A phenylalanine on a loop marked this site on a VOC domain-containing protein from Pseudomonadota. Nearby lay strands rich in aromatic side chains and loops carrying several acidic ones.

Target sequence: MIGYTMVGTADLKRAERFYDPLMTLIGQERCYCDEQVSSWGRTDDDKAPRFFACYPFDTRPASVGNGAMTAFLVESAGLIDRLFEIAMERGGSEEGKPGFRPQYGDGFYAAYVRDPDGNKLAFVCYDARTEKNAA

Starting minibinder, 77 residues: DPHLARQRANVRVRVERLEALARETAGSGSEAAVELRRKVRRFRRLLDPGTPAALDELQPPAILPAVMLYRRWKREQ

Structure prediction before any mutation:
Amino acid sequence: MIGYTMVGTADLKRAERFYDPLMTLIGQERCYCDEQVSSWGRTDDDKAPRFFACYPFDTRPASVGNGAMTAFLVESAGLIDRLFEIAMERGGSEEGKPGFRPQYGDGFYAAYVRDPDGNKLAFVCYDARTEKNAA
Amino acid sequence: DPHLARQRANVRVRVERLEALARETAGSGSEAAVELRRKVRRFRRLLDPGTPAALDELQPPAILPAVMLYRRWKREQ
């Protein structure tokens, strides 16, 4: 459905340090980079969806659009927990701790963070299974 | 406008890098190599006038398919 999404940064190397380990955990790899942009996606599919982090194309400072958020599909609650921990270790900030969100449906598990530039992200799983979540 | 001049300079460097990749494929008749050279020639034509509208067509998502063609060609070697 979505071919690519892009976020702006003020420090591309810092963004790479944040996104590289997260993308690796969800099976995506750095498929392109230069001095202005980095991109992640599967390299075995020329048409695979891509995620970009970049200095803005018009060379003006990056900004965060109010209300913008990118949600990554993740296959398990356990993996979402690990992604959240890594995001905190790599300079992100918390916007919603990992947990079930029953108002969005049974098995909906999510975490919300901001990257070091303030871009809002979500990690979501629709069919999470954990015995510990009784309520 | 210093932002437009900087934007054009950034795009020029990227196109020059892609031209170097395309030159590595010289003489190859493979589909990936032929299509890569075709795309890169189009990028150069857009860069030569360098109007704001032409530069918009050279944003990173528009050039990534050329990078993927080069990677495919390399795997086929």

All structures were computed, and every verdict on binding came from a prediction, not a measurement. At the start, binder helix 1 met the target loops around D34 and F57, while helix 4 crossed the strands bearing target Y4, Y32 and F52.

Trial 1 made D1P+R6L+R75A in the binder. R6 had rested on target T59, while D1 grazed target R60 and R75 grazed target T43 and D46. The result was a large predicted loss. The binder could not be placed reliably, so the cause stayed unclear.

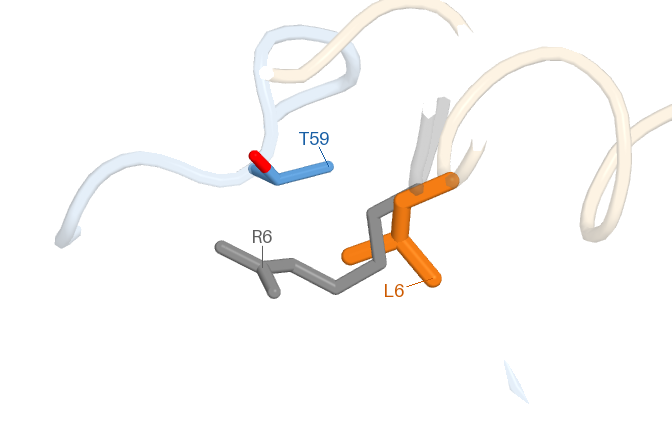
R6L beside target T59, with the old side chain gray, the new one orange and target residues blue. In every panel, a dashed line is a polar contact in that particular model; some don't hold up in repeat predictions, and the text doesn't count them.

Trial 2 tested Q7L+Q59Y+P60M. All three had touched target F57, Q7 also hydrogen-bonding to its backbone, and P60 had reached target V37 and F52. The variant came out behind in the prediction. L7 lost the hydrogen bond, Y59 stayed on target F57, and M60 traded that ring for target Y32. Either lost contact may have mattered.

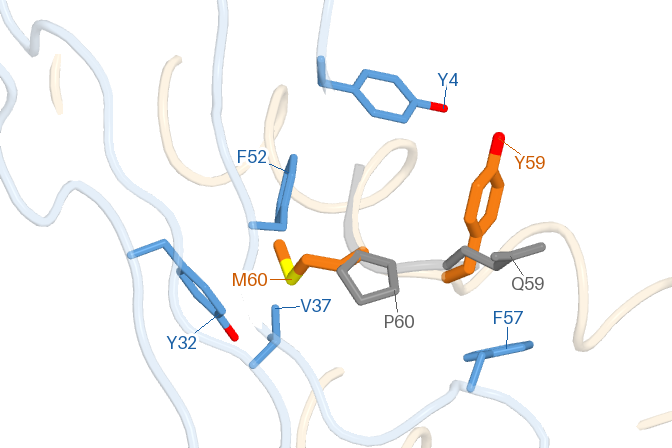
P60M+Q59Y among target Y4, Y32, V37, F52 and F57.

Trial 3 was P60Y alone, replacing the helix 4 proline that lay against target V37, F52 and F57. It was predicted to bind better and became the current lead. Tyrosine kept those partners, added target M6, Q36 and C54, and hydrogen-bonded to the backbone of target Y55. Its ring probably filled space that proline left empty, with the hydroxyl providing a polar anchor.

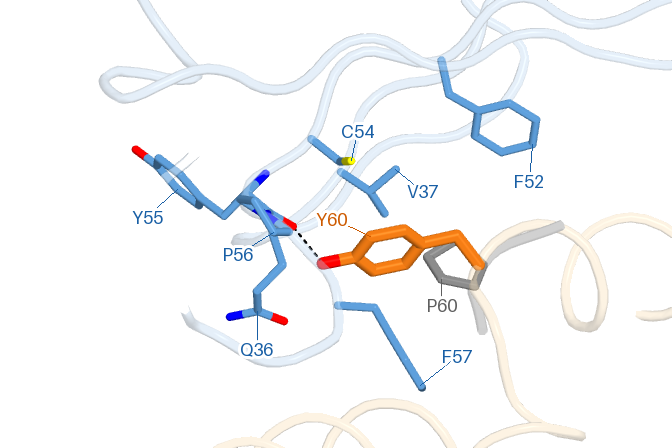
P60Y among target Q36, V37, F52, C54, Y55 and F57.

Trial 4 placed P65F at a helix 4 position with no lasting target contact. The prediction was essentially level, and the change was not kept. F65 reached target Y4 and binder R75 paired with target D46, showing that extra contacts need not bring a predicted gain.

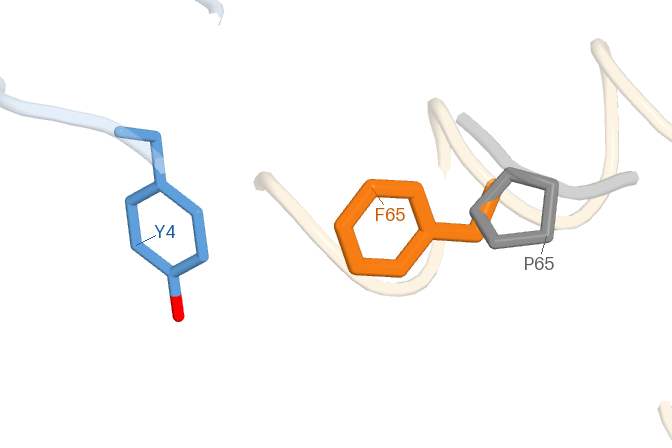
P65F beside target Y4.

Trial 5 combined H3D+Q59V+R71Q. H3 had hydrogen-bonded to target T59 and leaned on target R60, Q59 had touched target F57, and R71 had bonded to the backbone of target C31. The set was predicted to destabilize the complex severely, and no dependable arrangement emerged. Disturbing polar anchors on both helices at once may have been responsible.

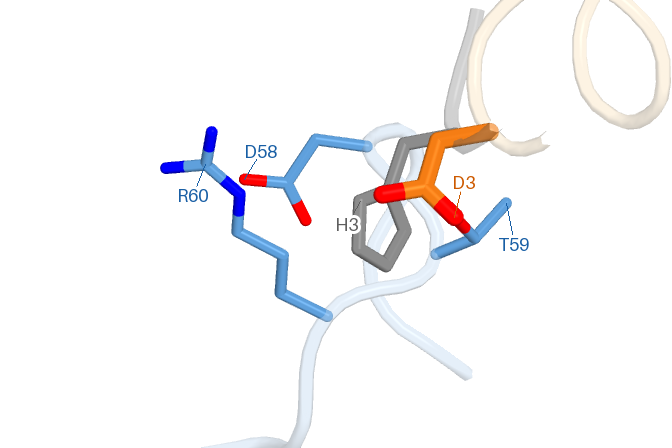
H3D near target D58, T59 and R60.

Trial 6 introduced Q7Y+V11L+L64Q. Q7 and V11 had sat against target F57, and L64 against target Y32, R50 and F52. This design came out far behind in the prediction. With no trustworthy model of the complex, crowding around target F57 and a polar amide on the aromatic patch were only possible explanations.

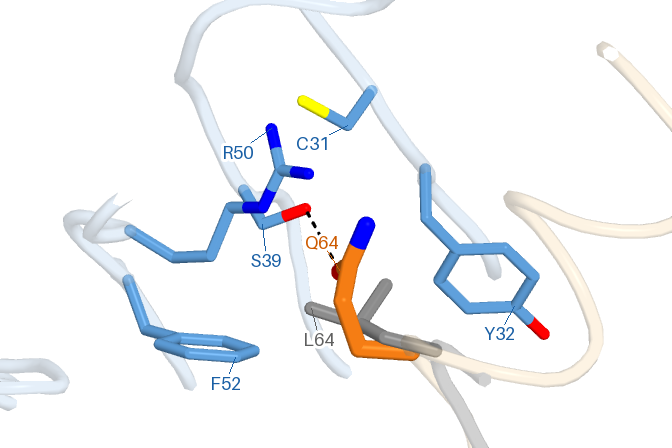
L64Q among target C31, Y32, S39, R50 and F52.

Trial 7 made R6E+R14K+Q59E. R6 had touched target T59, Q59 had touched target F57, and R14 had formed a salt bridge with target D34 and a hydrogen bond with target Q36. A predicted gain made this the current lead. All three positions kept their partners, binder D1 gained a salt bridge to target R60, and binder L64 shifted from target F52 to C31. These contacts did not single out a cause.

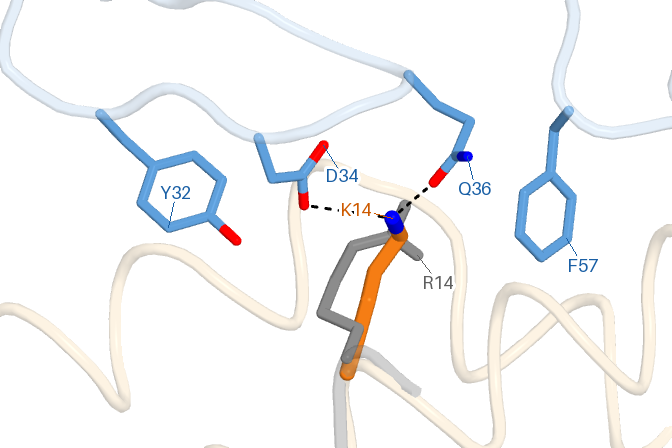
R14K near target Y32, D34, Q36 and F57.

Trial 8 tested D1Y+H3Q+E59L. D1 had paired with target R60, H3 had bonded to target T59, and E59 had lain on target F57. The variant was predicted to bind much worse and had no reliable placement. As in trial 5, binder H3 was replaced while position 59 turned hydrophobic, so those effects could not be separated.

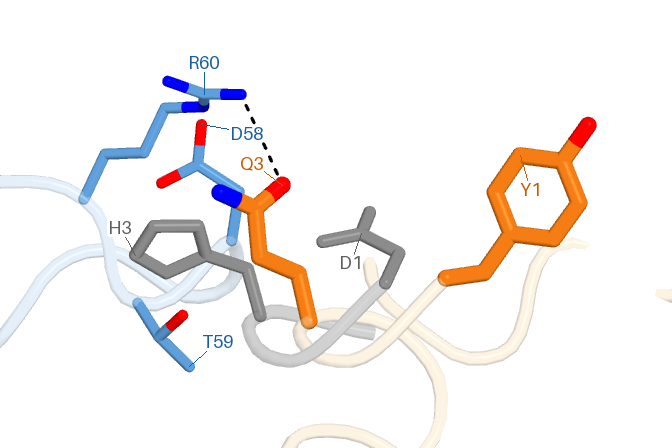
H3Q+D1Y near target D58, T59 and R60.

Trial 9 put V13K on helix 1, where valine had made no consistent contact with the target. Predicted binding hardly moved, and valine was retained. Lysine found no partner either. The bridge from binder D1 to target R60 disappeared, suggesting that it contributed little.

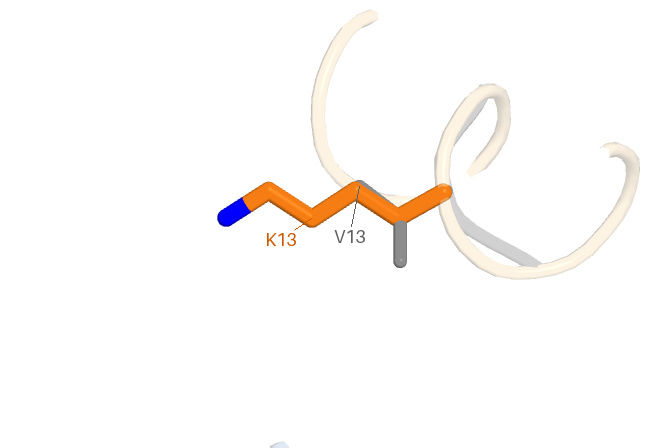
V13K, with no target residue close enough to be drawn.

Trial 10 applied Y60P to the tyrosine nestled among target M6, Q36, V37, F52, C54 and F57. A large predicted loss followed. Proline touched only target V37 and F52, and the bond to the target Y55 backbone was gone. Together with trial 3, this single change supported tyrosine as a central anchor.

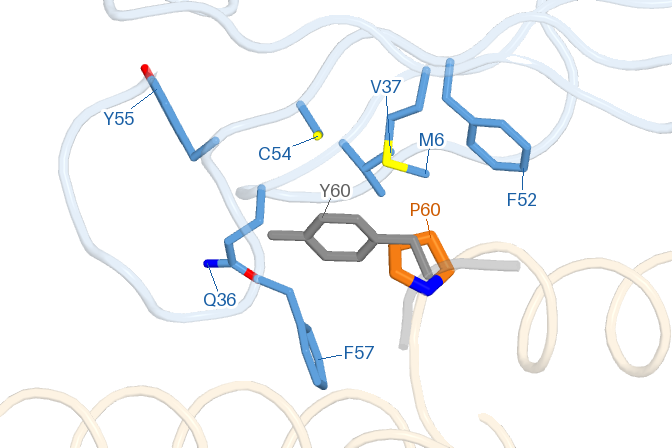
Y60P among target M6, Q36, V37, F52, C54, Y55 and F57.

Trial 11 combined Q7I+N10R+Y60P. Q7 and Y60 had bonded to the target backbone at F57 and Y55, and N10 had touched target Q36. The prediction put it far behind the current lead. I7 lay against target F57 and D58 and R10 stayed on target Q36, but both backbone bonds vanished. Losing the tyrosine was probably enough by itself.

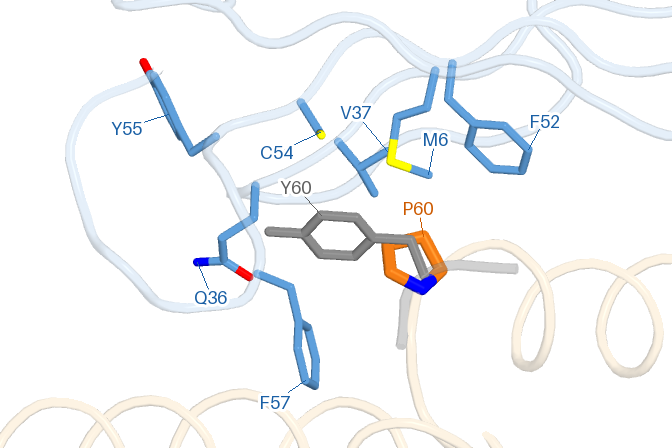
Y60P with target V37, F52, C54, Y55 and F57 around it.

Trial 12 made N10E+L55E+Y60L. N10 had met target Q36, L55 on helix 3 had brushed target F57, and Y60 had filled the pocket beside target F52. The changes were predicted to destabilize the complex greatly, leaving its geometry uncertain. Leucine lacks tyrosine's reach and hydroxyl, though the two added charges may also have hurt.

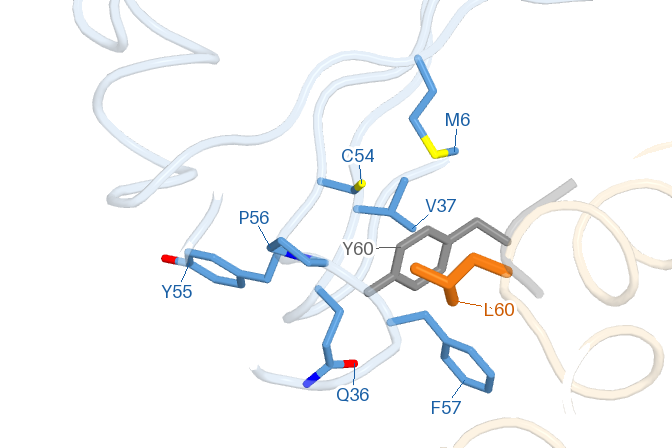
Y60L among target M6, Q36, V37, C54, Y55 and F57.

Trial 13 introduced V11T+L64V+P65F. V11 had touched target F57, L64 had covered target C31, Y32 and R50, and P65 had lacked a regular partner. This design came out ahead in the prediction and became the current lead. T11 only skimmed target F57, V64 sat on target Y32 and F52, and F65 met target Y4. Binder M68 picked up target C31 and R50, and binder R75 bonded to the backbone of target T43. The smaller valine may have let helix 4 settle differently. P65F alone had been neutral earlier, and no single change could be credited.

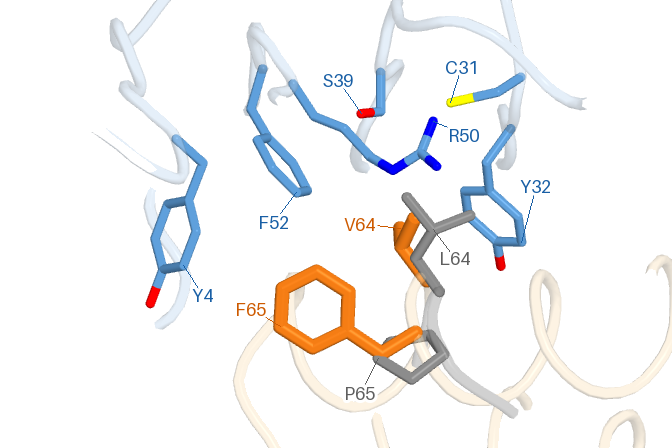
L64V+P65F among target Y4, C31, Y32, R50 and F52.

Trial 14 tested K14Y+E59R+F65V. K14 had engaged target D34 and Q36, E59 had touched target F57, and F65 had rested on target Y4. Binding was predicted to be much worse. Y14 offered target D34 a hydrogen bond in place of the salt bridge, R59 stayed on target F57, and V65 fell out of contact. Binder Q7 also lost its backbone bond. Weaker polar anchoring of helix 1 was a plausible contributor.

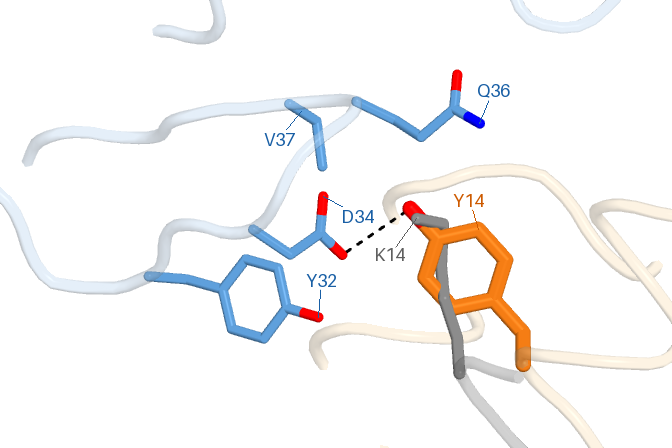
K14Y near target Y32, D34, Q36 and V37.

Trial 15 combined Q7E+D56E+M68R. Q7 had bonded to the target F57 backbone, D56 had grazed that residue, and M68 had lain across target C31, D46 and R50. The predicted loss was large. E7 lost the hydrogen bond, probably because glutamate lacks the amide donor, and E56 held no contact. R68 bonded to the backbone of target D46 but approached target R50, where like charges probably repelled.

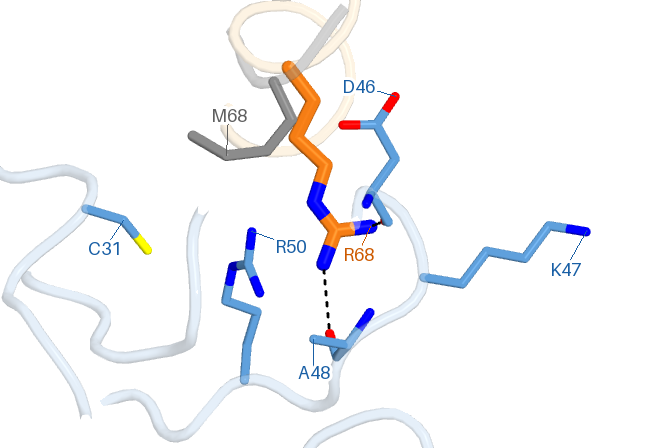
M68R near target C31, D46, K47, A48 and R50.

Trial 16 made E6I+Y60P+V64L. E6 had touched target T59, Y60 had occupied its pocket, and V64 had met target Y32 and F52. The variant fell far behind in the prediction. I6 kept its partner and L64 added target R50, while binder M68 lost target C31 and R50. P60 gave up target Q36, C54 and the Y55 bond, the likeliest cause given trial 10.

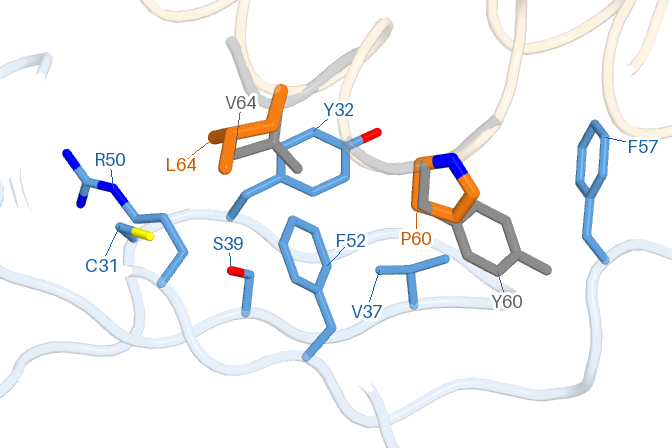
Y60P+V64L among target Y32, V37, R50, F52 and F57.

The best design was that of trial 13, carrying R6E+V11T+R14K+Q59E+P60Y+L64V+P65F. It was predicted to bind far better than the start, with a confidently modelled interface.

Final sequence: DPHLAEQRANTRVKVERLEALARETAGSGSEAAVELRRKVRRFRRLLDPGTPAALDELEYPAIVFAVMLYRRWKREQ

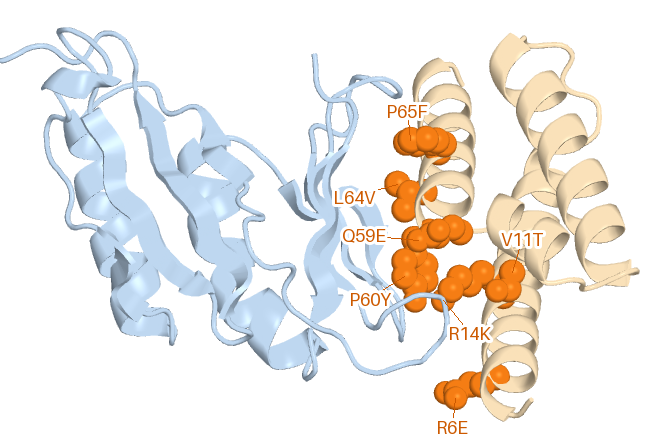
The final complex, with the target pale blue, the binder pale orange and side chains that differ from the start as orange spheres.

The predictions most clearly favored tyrosine at binder position 60, filling the space among target V37, F52, C54 and F57 and bonding to the target Y55 backbone. Elsewhere on helix 4, they favored a nonpolar face of P61, V64, V67 and M68 over the target strands, with F65 tolerated beside target Y4. Beyond this face, binder R71 bonded to the target C31 backbone and binder R72 paired with target D46. On helix 1, the favored designs kept H3 for target T59, the Q7 amide for the target F57 backbone, and a positive side chain at position 14 for target D34.

Proline at binder position 60 was the clearest thing to avoid. Less certainly, because the evidence came from combined changes, the predictions also disfavored removing the helix 1 polar anchors, putting glutamine at binder position 64, or bringing arginine at position 68 close to target R50.